# Reading a nanobody interface, round by round

The starting design is a nanobody that sits across strands, loops and a short helical stretch of its target, an ASCH domain-containing protein from Leotiomyceta fungi.

Target sequence, possibly a single domain: MALGERPISSDAILPMQDPYMTQIINGRKNYEFRKYCLKPCVKRIWFCRTGPHSSITHVCETLPARTRNPGDLPLDEDGLGNVEFNNRHKDWEGYDFAYEMVTVFELRRPISLKEMKEKYGFKSAPRGLVYLPKSISNS

Starting binder: QVQLVESGGGLVRTGGSLRLSCAASGSLSSNGLYKWYRQAPGLQREWIATINFNNYVTYASSVEGRFTGSRENEETVYLYLNNLEPEDTAVYYCEVIVPRYAAAYWGQGTQVTVSS

Predicted starting complex, target first:
């Protein structure tokens, strides 16, 4: 199936606040936990770091979601939140999808909110996960 | 296709030390996420250490303080095993996760045997 030809690219943008962004940067947080499944074509998450940065500063590469269905292996307990996910801790209620962040790259130049509006068509700062159109992600 | 080769295992007395190596064939084009596991006869495979892209290393409680992981480069990592005990006897495996292939690659393992 040739999904790469659809309007949704392999890239999504996710707002991220500290200290979580710092934990991602230093590798202490190695999974992103979501209440929903990302579209299967997504392989990279671009982090729009919240104020005072207010810009896209980093991008990570992810693997397909891990889940907690019968027969699924637990996550390795090598990162913040992984034990809690495996044990269905009450604060993880509804977070059924775990995306391992296997690399994290800092952009040479952050993409400002102004650039996001002008170049990528945003009307305001992202308040949640946003999928990028294929034509925009190539830039 | 990535192939991993673990090496450096052997027979050692209690209290001894070994250095295990995990080497990938060819270029990975970036720092891969490496994980070390071990499997003793009749037991399930046990995660023991993770060396992330930023060289932060996380250890299972059973080995913390005795084992040290490090990265030499994108294709080679080490696991230093110190103060070995008979309970550390196992086949030690290396895994690398390479995001652009969306795949994990495993070596065939290297035997570590700790005699009393």
């Amino acid at each position: 199936m040739a999904l790469g030809e659809r309007p949704i690219s392999s890239d999504a943008i996710l707002p991220m606040q500290d200290p979580y962004m710092t934990q991602i940067i230093n590798g202490r947080k190695n999974y992103e936990f979501r209440k929903y499944c990302l579209k299967p074509c997504v392989k990279r998450i671009w982090f729009c770091r919240t104020g005072p940065h207010s810009s896209i500063t980093h991008v990570c590469e992810t693997l397909p979601a891990r889940t907690r269905n019968p027969g699924d292996l637990p996550l390795d307990e090598d990162g913040l939140g992984n034990v809690e996910f495996n044990n269905r801790h009450k604060d993880w209620e509804g977070y059924d999808f775990a995306y391992e962040m296997v690399t994290v790259f800092e952009l040479r130049r952050p993409i400002s909110l102004k650039e996001m509006k002008e170049k990528y068509g945003f009307k305001s700062a992202p308040r949640g996960l946003v999928y990028l159109p294929k034509s925009i992600s190539n830039s | 296709q990535v192939q991993l080769v673990e090496s450096g295992g052997g027979l050692v007395r209690t209290g001894g030390s070994l250095r295990l190596s995990c080497a990938a064939s060819g270029s990975l084009s970036s720092n891969g996420l490496y994980k070390w596991y071990r499997q003793a006869p009749g037991l399930q495979r046990e995660w023991i250490a993770t060396i992330n892209f930023n060289n932060y290393v996380t250890y299972a409680s059973s080995v913390e303080g005795r084992f040290t992981g490090s990265r030499e480069n994108e294709e080679t990592v080490y696991l230093y095993l110190n103060n070995l005990e008979p309970e550390d006897t196992a086949v030690y495996y290396c895994e690398v996760i390479v995001p652009r292939y969306a795949a994990a690659y495993w070596g065939q393992g290297t035997q570590v045997t700790v005699s009393s």

Numbering runs sequentially along each chain, not by an antibody scheme. Every structure and binding outcome here is a prediction, with no measurement behind it.

The binder's K35 forms salt bridges with target D76, D78 and E100, while its Y37, W47, T50 and T58 gather around the acidic loop from D76 to D78. Binder L33, F53, I97 and P99 cover the target's surface around V102 and T103, and binder N54 and Y56 reach target I25 and R28. Each round mutates the best design so far, the incumbent, and is compared with it.

## Round 1

Is the variant with I to D at position 97 going to bind worse? Yes, worse, the prediction says. In CDR3, I97 rests against target L63 and V102, whereas the aspartate variant finds no reliable pose. A charge probably suits this hydrophobic patch poorly. The incumbent stays.

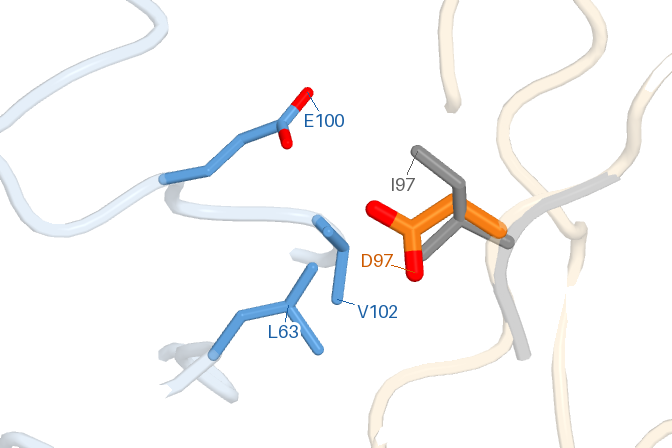
I to D at position 97 near target L63 and V102, overlaid on the earlier pose, with the old side chain gray, the new one orange and target residues blue. In every panel, a dashed line is a polar contact in that particular model; the text goes by what most predictions agree on, which may be fewer bonds.

## Round 2

What is the impact of N to D at position 31 together with N to G at position 54? Predicted binding strength decreases. Binder N31 in CDR1 only grazes target T103, while N54 in CDR2 hydrogen-bonds to the backbone of target I25. The variant cannot be placed confidently. Added charge or a looser CDR2 could be responsible, and neither mutation is kept.

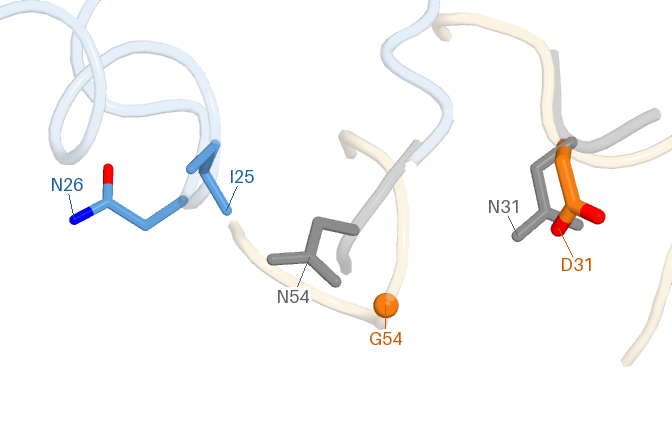
N to G at position 54 and N to D at position 31, overlaid on the earlier pose, with target I25 and N26.

## Round 3

After Y to R at position 56, does the binder hold on more or less avidly? Less avidly, the model suggests. This CDR2 tyrosine lies against target R28, and without it no dependable pose emerges. Arginine gives up the aromatic ring and may also repel R28. Tyrosine stays.

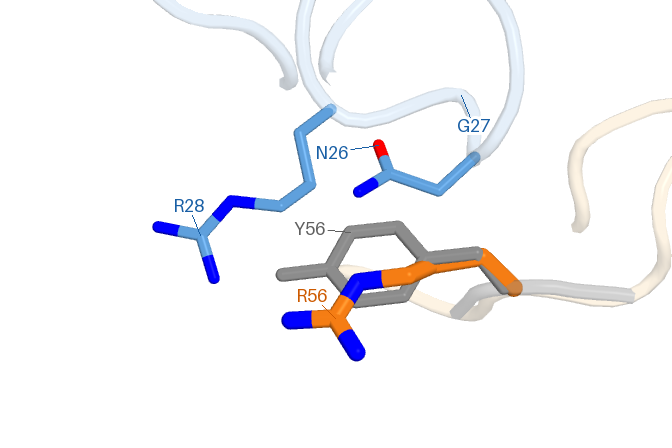
Y to R at position 56, overlaid on the earlier pose beside target N26, G27 and R28.

## Round 4

How do N to S at position 31, N to A at position 54 and T to S at position 58 alter the interaction? They leave it about the same in the prediction. Binder S31 still brushes target T103, and S58 keeps threonine's contact and backbone hydrogen bond with target D78. Binder A54 loses the hydrogen bond to target I25, so that bond looks dispensable, although gains and losses could cancel. The incumbent stands.

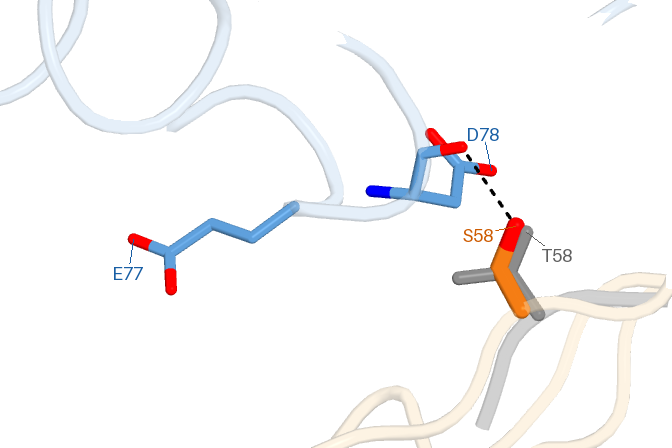
T to S at position 58, beside target E77 and D78.

## Round 5

What is the expected affinity change for P to E at position 99? A decrease. The CDR3 proline nestles against target E61, V102 and T103, while the glutamate variant has no convincing placement. Repulsion from E61 is a plausible cause, and the mutation is dropped.

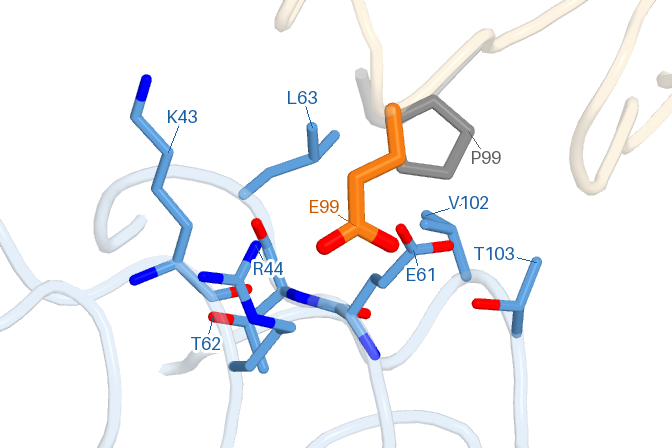
P to E at position 99, overlaid on the earlier pose near target E61, V102 and T103.

## Round 6

Does Y to E at position 56 do anything to binding? Yes, it is predicted to weaken it. Glutamate might pair with target R28, but the tyrosine's contact gives way to an uncertain pose. Since both charges fare worse here, the likelier explanation is the loss of a flat ring for R28 to lie against. Y56 remains.

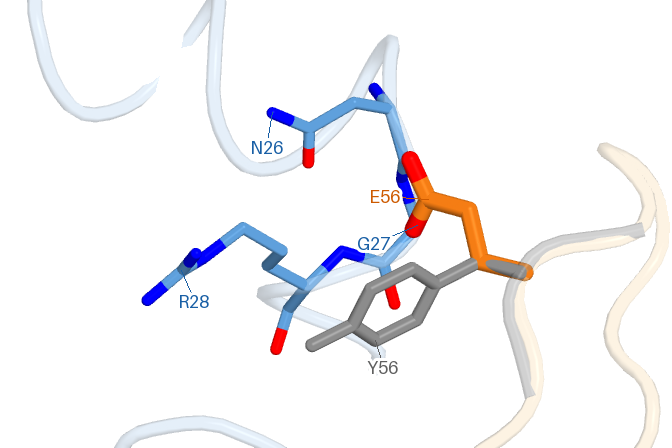
Y to E at position 56, overlaid on the earlier pose beside target G27 and R28.

## Round 7

Is the variant with P to S at position 99 going to bind worse? No, it is predicted to bind better. Serine gives up proline's contact with target T103, stays against E61 and V102, and adds a hydrogen bond to E61. That carboxylate seems to welcome a small neutral donor where it disfavors another acid. This variant becomes the incumbent.

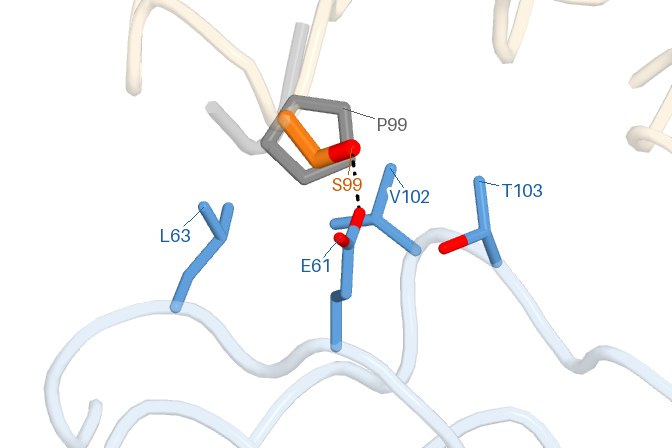
P to S at position 99, with target E61, V102 and T103.

## Round 8

What impact does N to S at position 31 have by itself? Computed binding strength increases. Both side chains merely skim target T103, so the contacts do not explain the gain. S31 is carried forward.

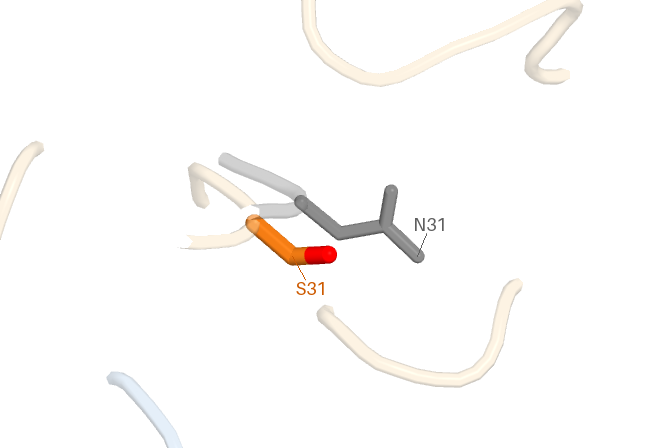
N to S at position 31, with no target residue close enough to be drawn.

## Round 9

After F to W at position 53, is binding more or less avid? Apparently neither; predicted binding looks about the same. In CDR2, phenylalanine leans on target T103 and V104, and the larger tryptophan also reaches V102. The site has room for the bigger ring without evidently rewarding it. The incumbent keeps F53.

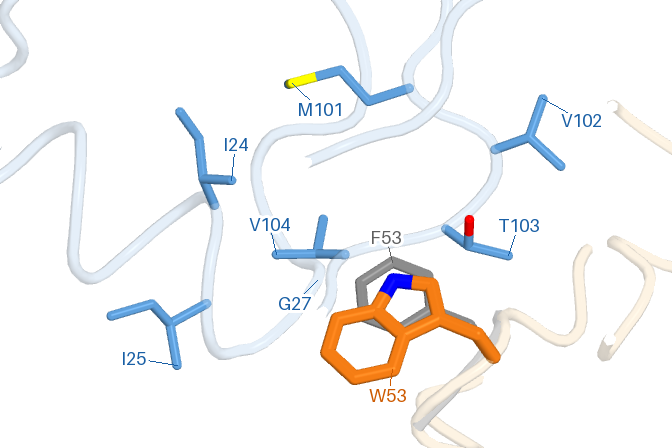
F to W at position 53, near target V102, T103 and V104.

## Round 10

How does A to L at position 102 alter the interaction? The modelled interaction is greatly diminished. This CDR3 alanine has no lasting contact with the target, whereas leucine meets target K43. The added bulk may disturb how the loop sits, but that contact does not explain so large a loss. The mutation is set aside.

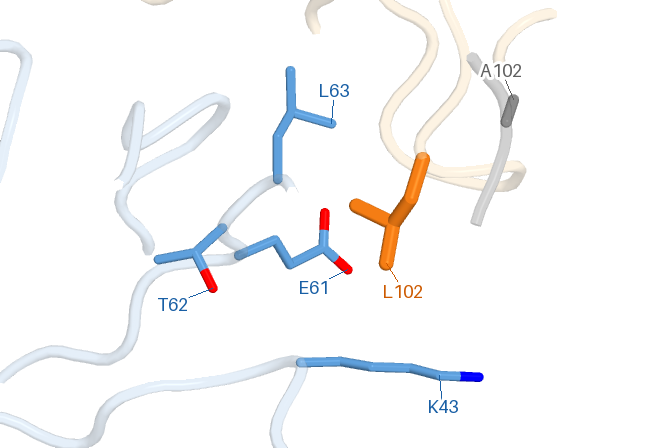
A to L at position 102 near target K43, E61 and L63, with the old binder overlaid on the new pose.

## Round 11

What affinity change is expected from L to V at position 28, F to W at position 53 and R to G at position 100? An increase. Binder position 28 in CDR1 makes no persistent contact either way, and W53 covers target T103 and V104 as phenylalanine does. Binder R100 has no stable partner, but G100 hydrogen-bonds through its backbone to target E61, while binder S99 loses touch with target V102.

Glycine may let CDR3 turn toward E61. Tryptophan alone makes little difference in round 9, but the other mutations are not isolated, so the credit remains shared. All three enter the incumbent.

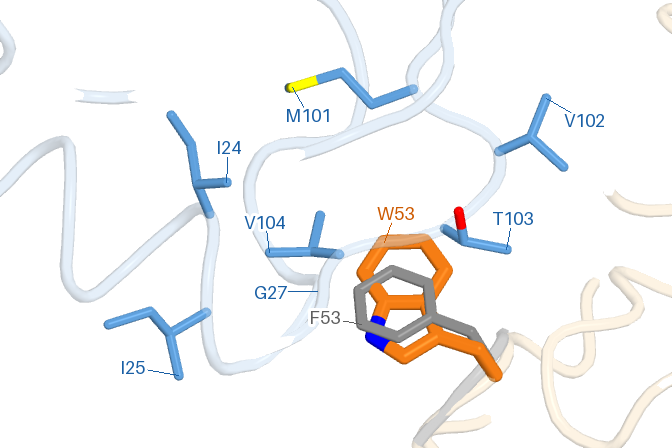
F to W at position 53, with target I24, T103 and V104.

## Round 12

Do N to A at position 54 and A to L at position 102 together do anything to binding? Yes, they are predicted to strengthen it. In the incumbent, N54 now only brushes target I25 and N26, and A102 only brushes target L63. The new A54 settles against target N26, and L102 against target K43, E61 and V102. Binder N52 and W53 gain hydrogen bonds to the backbones of target G27 and I24 respectively, and W53 also meets target N30.

The smaller residue at 54 may let CDR2 sit closer. Leucine's contrast with round 10 suggests that its value depends on its surroundings, perhaps on A54 or on the glycine now in CDR3. Both mutations are kept.

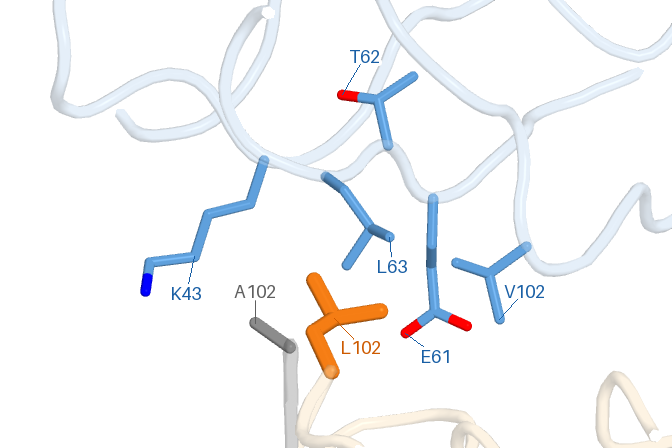
A to L at position 102, among target K43, E61 and V102.

## Round 13

Is a variant with W to R at position 53, I to W at position 97 and L to Y at position 102 going to bind worse? Yes, far worse, by prediction. Binder W53 spreads across target G27, N30 and M101 through V104. Binder I97 touches target L63 and V102, and binder L102 touches target K43, E61 and V102. With all three replaced, no trustworthy pose remains. Burying a charge and crowding in larger rings could both contribute. The incumbent holds.

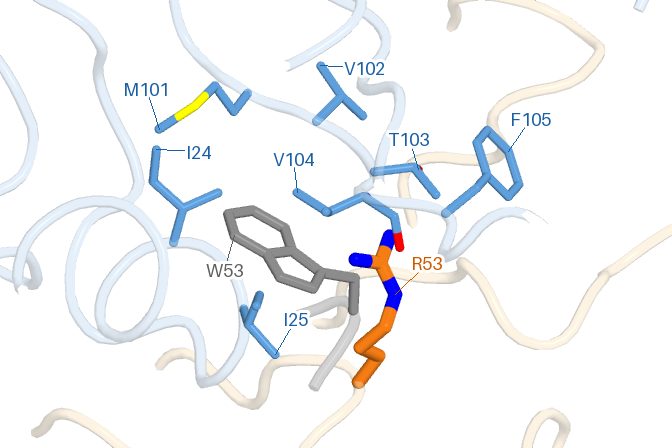
W to R at position 53, near target I24, M101, V102 and V104.

## Round 14

What is the impact of A to R at position 104? Predicted binding strength increases. The CDR3 alanine makes no sustained contact, but arginine forms a salt bridge with target E100. Its length and positive charge appear to bring that acid within the loop's reach. R104 joins the incumbent.

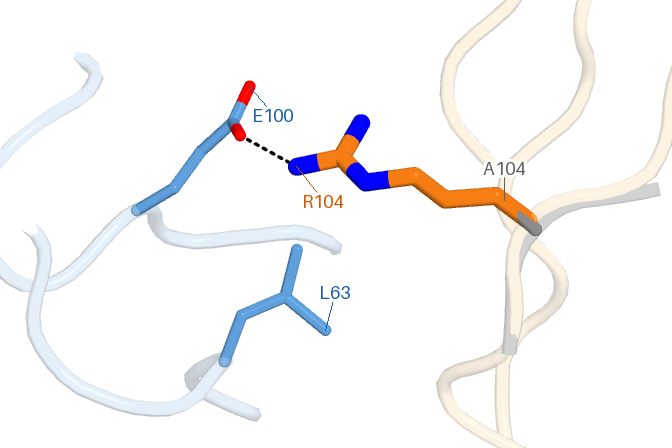
A to R at position 104, with target L63 and E100.

## Round 15

After N to H at position 52 and L to N at position 102, is binding more or less avid? Less avid, the model suggests. In CDR2, H52 keeps asparagine's hydrogen bond to the backbone of target G27, adds one to the backbone of D78, and presses against G27, N30 and D78. Binder W53 gains a bond to target I25's backbone but leaves T103.

Meanwhile, binder N102 trades leucine's packing against target E61 and V102 for glancing contacts with K43 and E61 through L63. Lost nonpolar packing may outweigh the new hydrogen bonds, though either mutation could be at fault. Neither is kept.

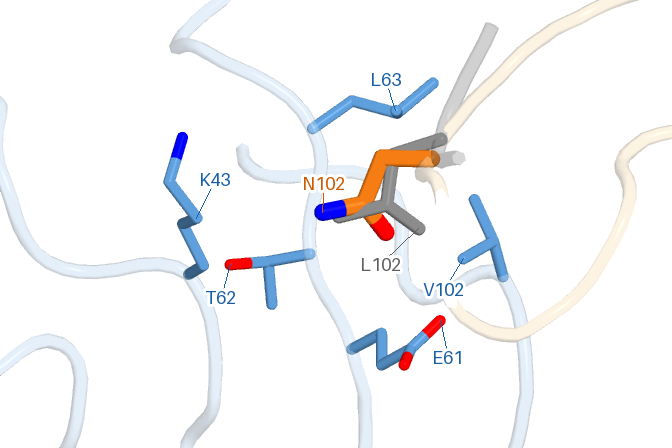
L to N at position 102, near target K43, E61, L63 and V102.

## Round 16

How does W to Y at position 53 alter the interaction? It leaves the predicted interaction essentially unaltered. Tyrosine retains the hydrogen bond to target I24's backbone and the contacts with G27 and V102 through V104, losing those with N30 and M101. An aromatic ring seems to matter more than its exact size. W53 stays.

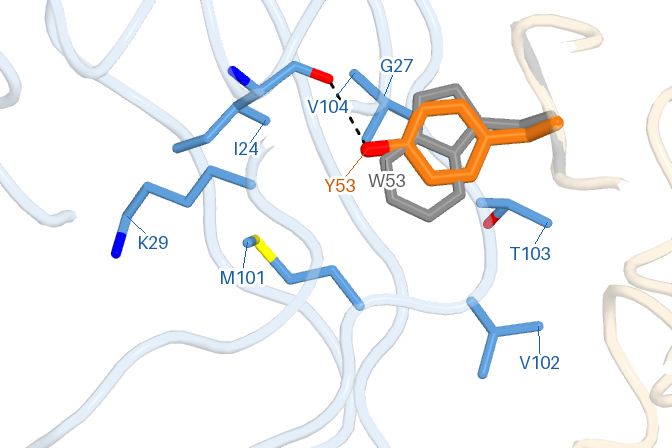
W to Y at position 53, with target I24, G27, V102 and V104.

## Round 17

What affinity change is expected from A to T at position 54 with I to W at position 97? A decrease. Binder T54 still meets target N26, and W97 keeps the contacts with target L63 and V102 while adding a hydrogen bond to E61. However, binder N52 and W53 lose their bonds to the target backbone, and W53 leaves target N30. Either larger side chain might push CDR2 out of place. The incumbent is retained.

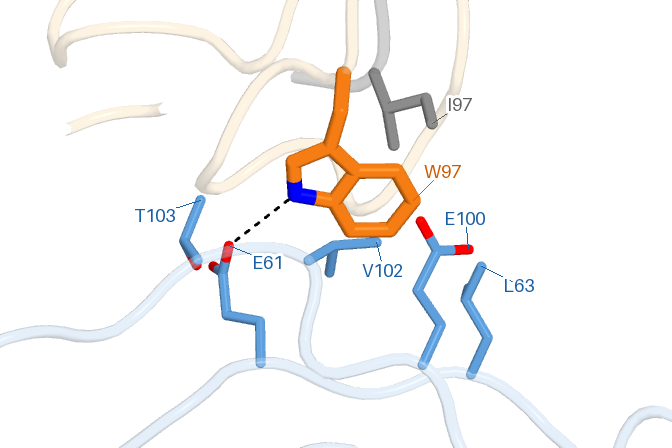
I to W at position 97, near target E61, L63 and V102.

## What this target wants from a binder

The best design comes from round 14 and is predicted to bind far better than the start. It carries the new residues V28, S31, W53, A54, S99, G100, L102 and R104.

Its sequence: QVQLVESGGGLVRTGGSLRLSCAASGSVSSSGLYKWYRQAPGLQREWIATINWANYVTYASSVEGRFTGSRENEETVYLYLNNLEPEDTAVYYCEVIVSGYLARYWGQGTQVTVSS

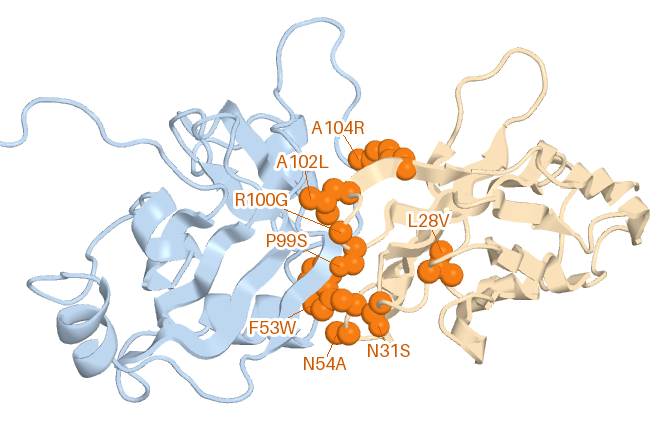
The whole final complex, with the target pale blue, the binder pale orange and side chains that differ from the start as orange spheres.

The predictions favor nonpolar cover for the target's V102 and L63 patch, supplied by binder L33, I97 and, in this setting, L102. They favor aromatic rings at binder position 53, over the target's strand, and at 56, against target R28. A small residue at binder position 54 accompanies hydrogen bonds from N52 and W53 to the target backbone.

The target's acids are best met with donors and positive charges: binder S99 and the G100 backbone at E61, and binder R104 at E100. Binder K35, Y37, W47, T50 and T58 hold the acidic loop in the final model, though only position 58 is ever varied.

The predictions disfavor acids at binder positions 97 and 99 and either charge at 56. They also counsel caution with bulk at 54, 97 and 102, where a new contact can come with a poorer overall fit.